# Side-chain replacements in a minibinder against MobC

The target was the plasmid mobilization relaxosome protein MobC, from Campylobacterales.

Target sequence: MGTIRVYLNEREQKQLKKLSLKRNESQSAVIRKLISIEKYAKTLEVLEKNNEINVEYLYHIAQCGNNLNQIAYHLNIGIESPYQTENRLPKLINELTQILNEHQEQIKNKAIKTNINKKIKRLNNETLQEKEMAQGEEI

Starting binder sequence: SKKKLRLMILKAIFLFALIMFGIESDELSDDEIKELSQAAIKWGNGDKPSPKLKKFLKSPEFIEFVKKEFPNLDFEKHKDDIEEAFN

Predicted starting complex, target first:
């Protein structure tokens, strides 16, 4: 265990403080969580691209992945406590199934957004067409 | 008992990989991801995987993704268990 000192620019400090306040966690705890999800950096980029994806969601998924990597290691070498794994594994499968449900809801929300944008674009085109007709009628 | 536990572990690994692949994939449409997610949800709830989900789980692209996500998983050692986990 140890401490380190890091330099953060103004933008980085603002983002870290925002995360700390939103989660009601110390800045140190936020940093440790972000480090634990580093191997999922590509996933974070995709989630951020889809807008409003929070690190808490990815952290939850990353915790499941870390638990599974530990279990997978024991599967390969045949060393495991069947009772501990037996108790936790059905809960983990249920949690993964719930994450799939949440992901499916995100897909639905994306489709709703797309339909709203198409409707807004159609309404804007109709307004422009009405304006053009009014200008032509001035003759 | 031990075999059942191994099959459940493999099921969890592949469910997690489905989640990550569905988030990261550029090649699947939203409709394809939705269909696979629905089938995966049923599988996670205890149903057998649909034929379409089985085909996807065995696809080279997805298997390569699983190998990336779980480098410690020895596919050769567990090949028969992996196949059985999809039933």
């Amino acid at each position: 265990m140890g401490t380190i000192r890091v330099y953060l620019n103004e933008r980085e400090q603002k983002q870290l403080k925002k995360l700390s306040l939103k989660r009601n966690e110390s800045q140190s705890a936020v940093i440790r969580k972000l480090i634990s999800i580093e191997k999922y950096a590509k996933t974070l980029e995709v989630l951020e691209k889809n807008n409003e994806i929070n690190v808490e969601y990815l952290y939850h998924i990353a915790q499941c992945g870390n638990n599974l990597n530990q279990i997978a290691y024991h599967l390969n070498i045949g060393i495991e406590s069947p009772y501990q794994t037996e108790n936790r594994l059905p809960k983990l499968i249920n949690e993964l199934t719930q994450i799939l449900n949440e992901h499916q809801e995100q897909i639905k929300n994306k489709a709703i957004k797309t339909n709203i944008n198409k409707k807004i674009k159609r309404l804007n085109n109709e307004t422009l067409q009405e304006k053009e007709m009014a200008q032509g009628e001035e003759i | 008992s031990k075999k059942k536990l191994r099959l459940m572990i493999l099921k969890a690994i592949f469910l997690f990989a489905l989640i990550m692949f569905g988030i990261e994939s550029d090649e699947l449409s939203d409709d394809e991801i939705k269909e696979l997610s629905q089938a995966a949800i049923k599988w996670g709830n205890g149903d057998k995987p649909s034929p379409k989900l089985k085909k996807f789980l065995k696809s080279p692209e997805f298997i390569e993704f699983v190998k990336k996500e779980f480098p410690n998983l020895d596919f050769e050692k567990h090949k028969d268990d992996i196949e059985e986990a999809f039933n």

All structures and binding changes here came from computational predictions of each variant's interface, and none was measured.

## K34L/G44L

Probably, K34L/G44L left the binder holding the target about as tightly as before, according to the prediction. In the binder's second helix, Leu34 kept the lysine's contact with target Gln104 and added Ile107, while Leu44 settled against target Ile93. Binder Met8 lost its contacts, however, perhaps cancelling those gains. The starting design remained the current lead.

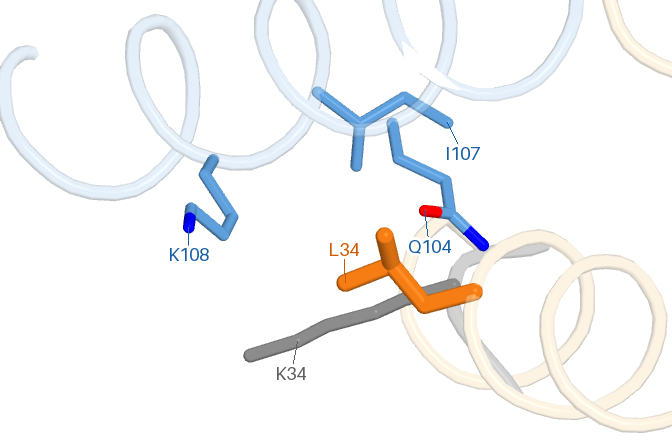
K34L beside target Gln104, Ile107 and Lys108, with the old side chain gray, the new one orange and target residues blue. Throughout, dashed lines are the polar contacts of just the one model drawn; a bond that most other predictions lack is treated as absent in the text.

## M8Q/G22S

The M8Q/G22S change seemed to help predicted binding. In the first helix, Met8 had touched target Leu89, Pro90 and Ile93, whereas Gln8 kept only Leu89. Ser22 formed a hydrogen bond to target His103, which glycine had scarcely reached. That bond may explain the gain, although neither replacement was tested alone. This variant became the current lead.

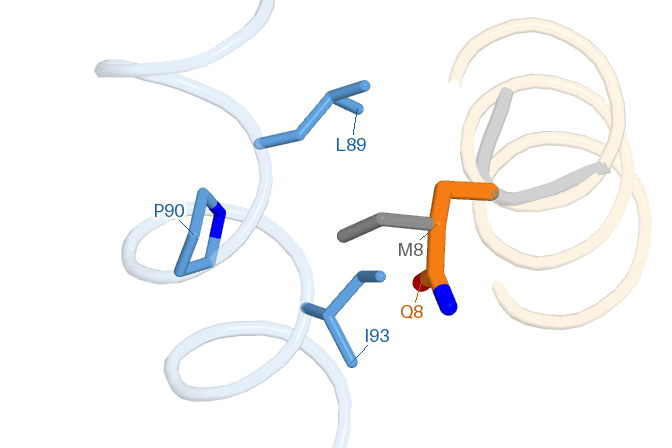
M8Q with target Leu89, Pro90 and Ile93.

## R6V

Grafting R6V onto the current lead loosened its modelled grip. Both arginine and valine rested against target Leu75 from the first helix, so the contacts did not explain the loss. Arg6 stayed.

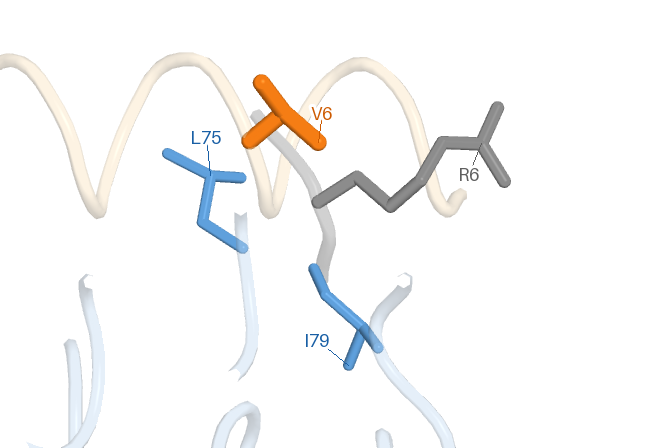
R6V near target Leu75 and Ile79.

## M20R/I33F

Our calculations indicated that M20R/I33F disfavored complex formation, and the pair was dropped. Binder Ile33 had touched only target Ile107, while phenylalanine also reached Leu100, His103 and Gln104. Arg20, like the methionine, merely grazed target Ile61. A charge near that nonpolar residue, or crowding by the ring, may have outweighed the extra packing.

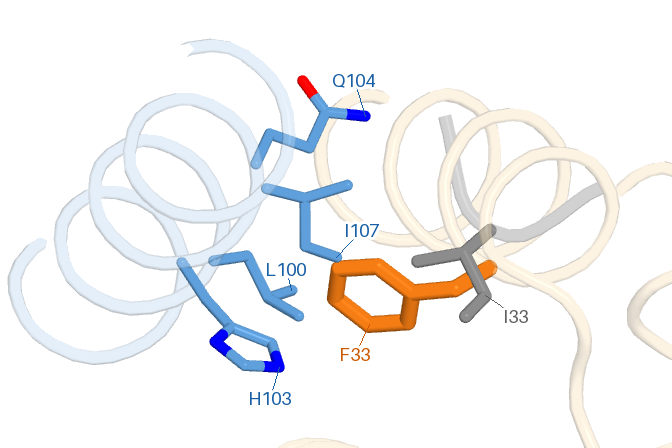
I33F with target Leu100, His103, Gln104 and Ile107.

## N72D

The N72D variant was predicted to associate about as readily as the current lead and was not kept. This binder loop position retained its backbone hydrogen bond to target Asn76, a kind of bond that needs no particular side chain. Aspartate added contact with target Tyr73, while the binder's first helix lost some packing.

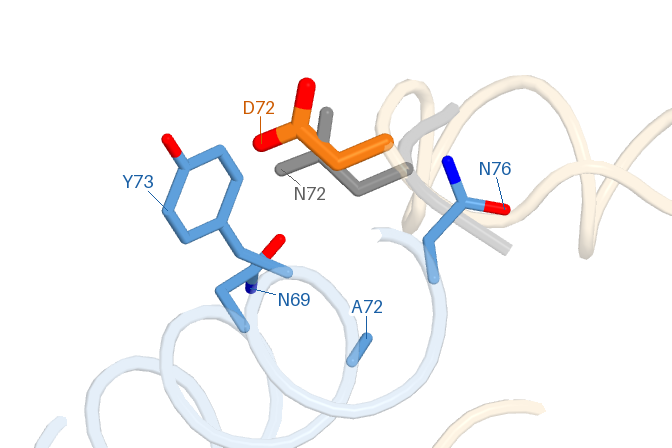
N72D beside target Asn69, Ala72, Tyr73 and Asn76.

## K34V

Following K34V, computed affinity increased. Binder Lys34 had lain against target Ile107, and valine reached both Ile107 and Lys108. Elsewhere, binder Gln38 gained a hydrogen bond to target Gln104, and binder Leu18 met target Leu100. A compact, uncharged residue plausibly suited a spot beside a target lysine. Leucine had also removed the charge without a net gain, but it differed in shape and came with G44L. Val34 joined the current lead.

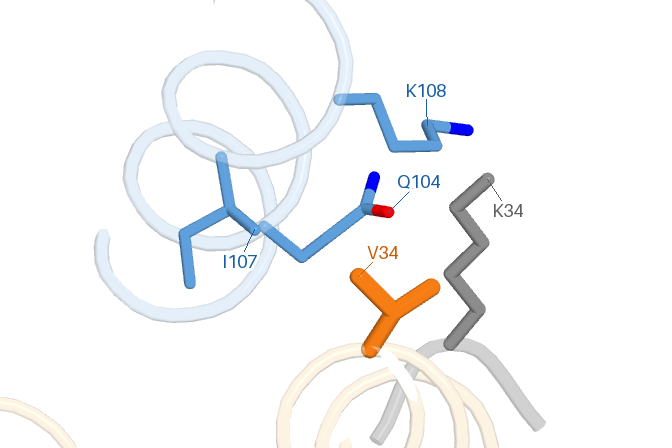
K34V with target Gln104, Ile107 and Lys108.

## L5F/E24G

L5F/E24G probably left the binder holding far less tightly, by our prediction, and was discarded. In the first helix, Leu5 had touched target Leu89, and Glu24 had hydrogen-bonded to target Thr43. The variant could not be placed reliably on the target, so its contacts were unknown. Added bulk and removal of a hydrogen-bonding side chain were both possible causes.

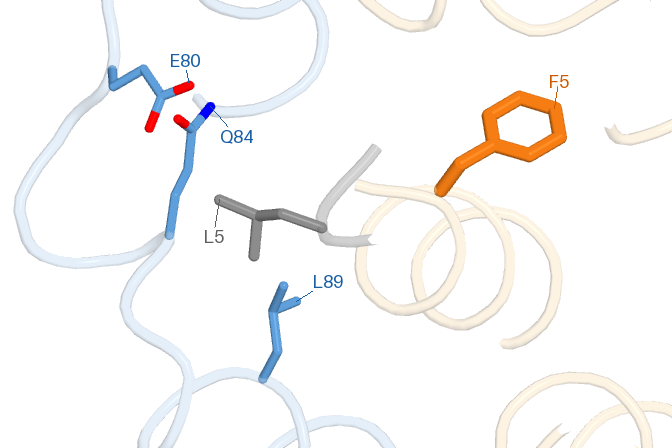
L5F, laid onto the earlier design's pose, with target Glu80, Gln84 and Leu89.

## E69Q

The E69Q change seemed to do little to predicted binding. From the binder's fourth helix, either side chain only brushed target Tyr40 and Asn69, suggesting that this peripheral charge mattered little. Glu69 stayed.

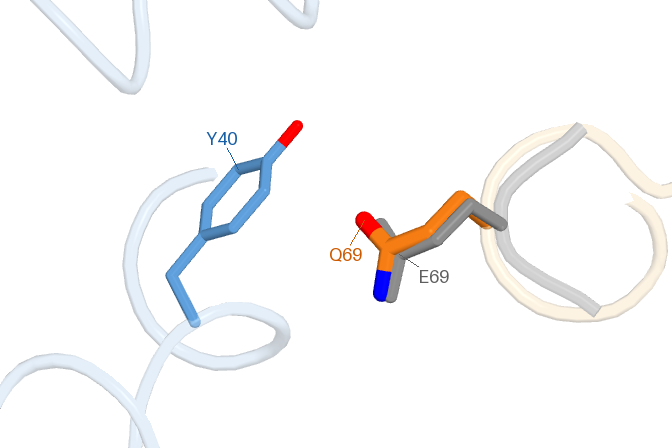
E69Q near target Tyr40.

## L5S

Introducing L5S into the current lead improved its modelled grip. Leucine had leaned on target Leu89, whereas serine sat against target Gln84 and hydrogen-bonded to it. Binder Lys11 also gained contact with target Ile93. A small hydroxyl-bearing residue apparently suited the neighboring amide, and Ser5 was carried forward.

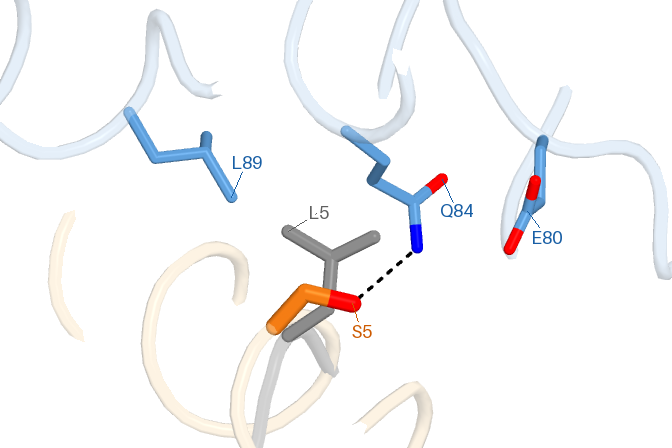
L5S with target Glu80, Gln84 and Leu89.

## E24N/F70G

Our calculations indicated that E24N/F70G was roughly neutral toward complex formation. Asn24 preserved the hydrogen bond to target Thr43. Gly70 gave up the loop phenylalanine's contacts with target Leu68 and Asn69, but binder Pro71 met Leu68, perhaps compensating. Neither replacement was kept.

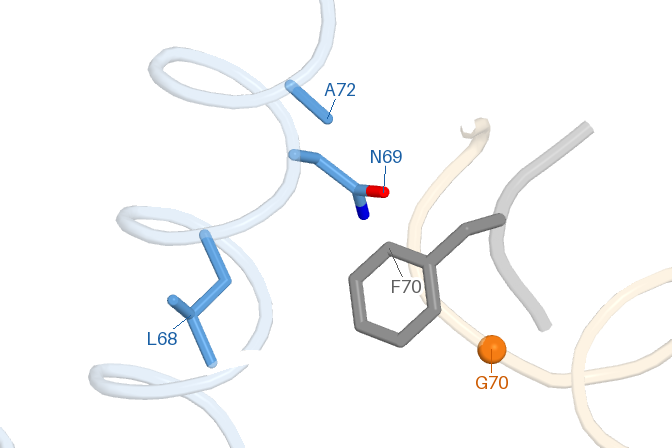
F70G beside target Leu68, Asn69 and Ala72.

## I19M

The I19M variant was expected to associate less readily than the current lead and was set aside. Methionine touched the same target residues as isoleucine: Leu96, Ile99 and Leu100. Along the same binder helix, however, Gln8 and Leu15 lost their packing. Despite gains elsewhere, the longer side chain may have disturbed how this helix sat.

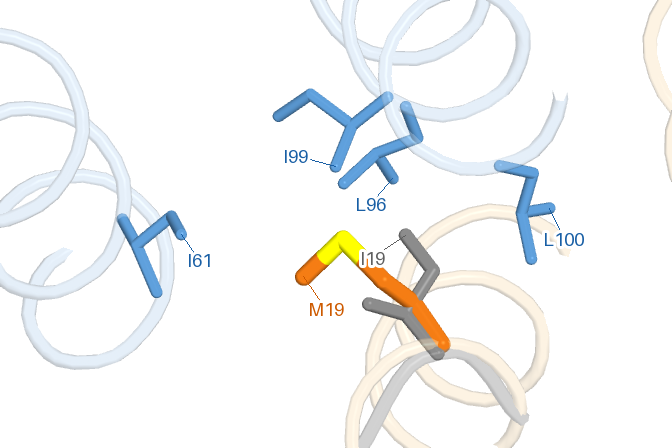
I19M among target Ile61, Leu96, Ile99 and Leu100.

## F16P/E69D

Following F16P/E69D, computed affinity fell sharply, and the current lead stood. Binder Phe16 had nestled among target Tyr40, Ile61, Cys64, Gly65, Leu68 and Leu96, and proline retained only the leucines. Asp69 gained a backbone hydrogen bond to target Lys39. Proline, which removed the ring and tends to disrupt helices, was the likelier cause, though it was not tested alone.

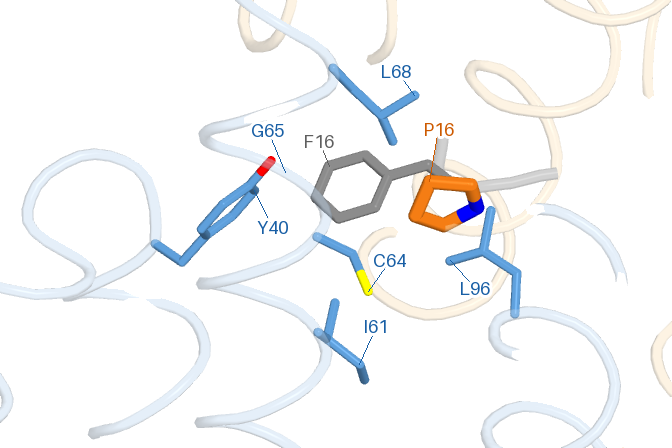
F16P among target Tyr40, Ile61, Cys64, Gly65, Leu68 and Leu96.

## K2N

K2N probably left binding about as tight, as modelled. Near the binder's amino terminus, lysine had only skimmed target Glu80 and Gln84, and asparagine skimmed Glu80. There seemed little to lose here, and Lys2 stayed.

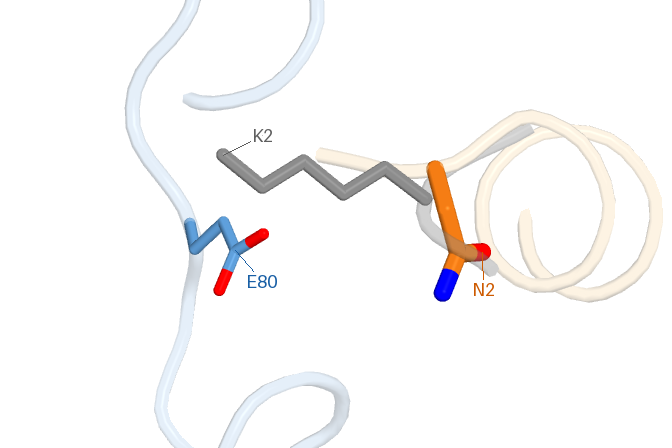
K2N near target Glu80.

## M20L/H78W

The M20L/H78W change seemed to make no real difference to predicted binding and was not adopted. Leu20 kept methionine's contact with target Tyr40 but lost Thr43. In the binder's fifth helix, Trp78 lay against target Leu75 as histidine had, so the larger ring found no new partner.

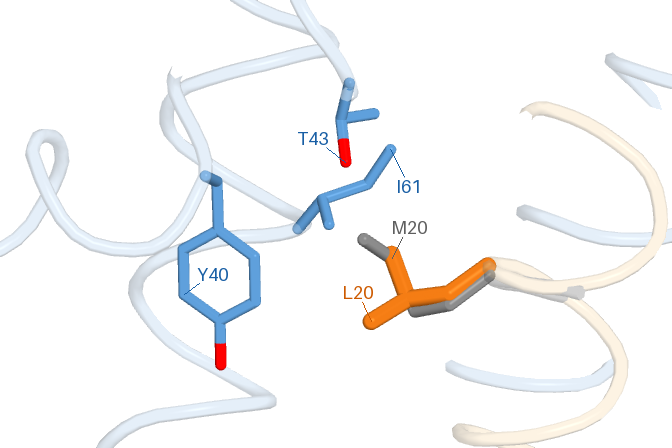
M20L with target Tyr40, Thr43 and Ile61.

## D30E

Grafting D30E onto the current lead left its computed grip essentially unchanged. Both acidic side chains touched target Ile107 from the second helix, and the extra length brought no evident benefit. Asp30 remained.

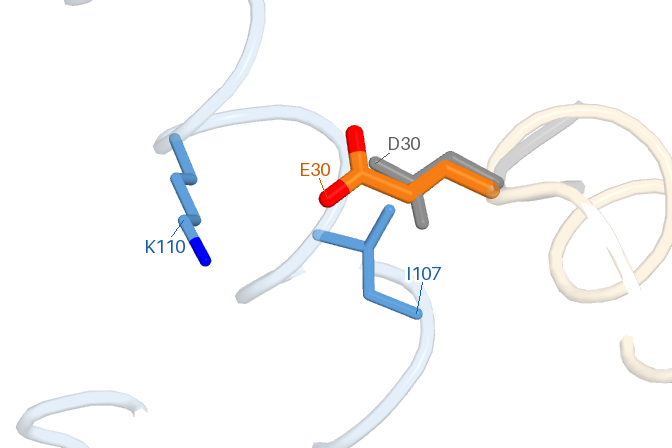
D30E beside target Ile107 and Lys110.

## S5T/F16Y

Our calculations indicated that S5T/F16Y disfavored complex formation. Thr5 lost serine's hydrogen bond to target Gln84 and only grazed Leu89. Tyr16 kept much of phenylalanine's packing but lost target Tyr40 and Cys64, perhaps because its hydroxyl fitted poorly in a largely nonpolar pocket. Either small addition could have been responsible, and both were dropped.

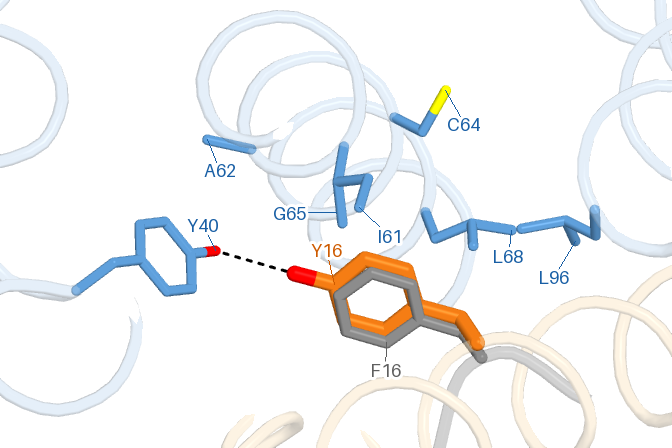
F16Y among target Tyr40, Ile61, Ala62, Cys64, Gly65, Leu68 and Leu96.

## I23H/H78Q

The I23H/H78Q variant was predicted to associate less readily than the current lead, which was retained. His23 added a hydrogen bond to target Thr43 but lost isoleucine's contact with Leu47. Gln78 still touched target Leu75 and added hydrogen bonds to its backbone and to target Asn76. Polar groups must shed water to form such bonds, and these may not have repaid that cost and the lost packing.

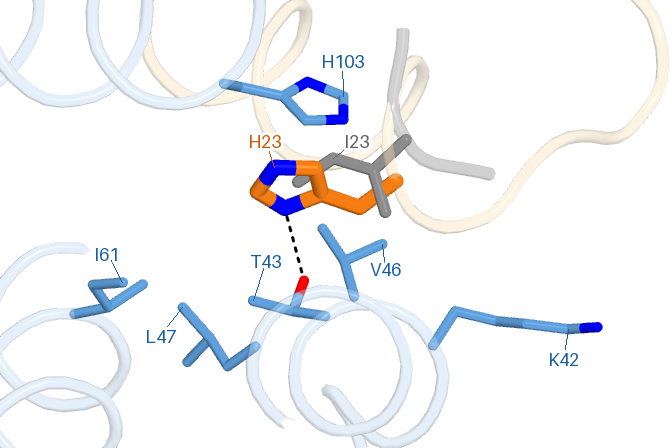
I23H among target Lys42, Thr43, Val46, Leu47, Ile61 and His103.

## F70Q

Following F70Q, predicted affinity was roughly maintained. Glutamine kept contact with target Leu68 and lost Asn69. Together with the earlier glycine variant, this suggested that the binder loop did not need a ring here, although Phe70 stayed.

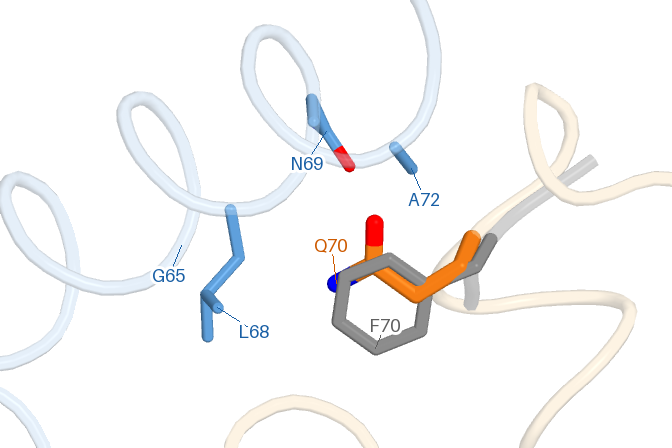
F70Q with target Gly65, Leu68, Asn69 and Ala72.

## I19V

Probably, I19V left the binder holding less tightly, according to the calculation, and it was not kept. Valine, one carbon smaller, still touched target Leu96 and Leu100 but no longer reached Ile99. Since methionine had also fared worse, this site appeared to favor both isoleucine's reach and its branched shape.

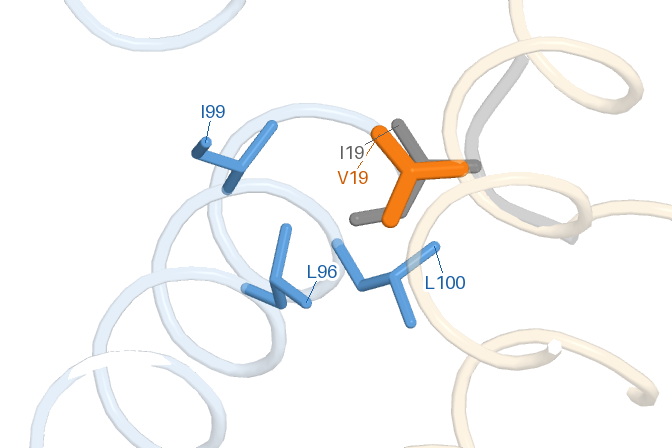
I19V with target Leu96, Ile99 and Leu100.

## The final design and what MobC wanted

The best design was the one reached with L5S. It carried L5S/M8Q/G22S/K34V and was predicted to bind far better than the start, with a confidently modelled interface.

Final binder sequence: SKKKSRLQILKAIFLFALIMFSIESDELSDDEIVELSQAAIKWGNGDKPSPKLKKFLKSPEFIEFVKKEFPNLDFEKHKDDIEEAFN

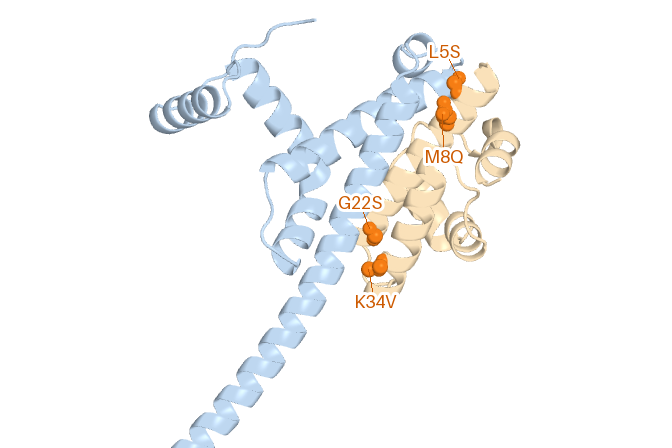
The final complex, with the target pale blue, the binder pale orange and the L5S/M8Q/G22S/K34V side chains as orange spheres.

The predictions favored a closely fitted hydrophobic face on the binder's first helix. Phe16 filled the pocket around target Ile61, Leu68 and Leu96. Binder Ile19 spanned target Leu96, Ile99 and Leu100, and binder Ile23 covered target Val46 and Leu47.

Around that core, they favored small side chains on the binder: Ser5 bonding to target Gln84, Val34 against target Ile107 and Lys108, and Ser22, introduced together with Gln8, bonding to target His103. Arginine was preferred to valine at binder position 6, and a hydrogen-bonding partner for target Thr43 seemed worth keeping at binder position 24. Binder positions 2, 30, 69, 70 and 72 each tolerated a replacement without benefit.

The predictions argued against methionine or valine at binder position 19. With less certainty, because the replacements came in pairs, they also discouraged proline or tyrosine at 16, histidine at 23, phenylalanine or threonine at 5, and Arg20 combined with Phe33. Additional contacts did not reliably improve predicted binding, and the fit of each side chain appeared to matter more.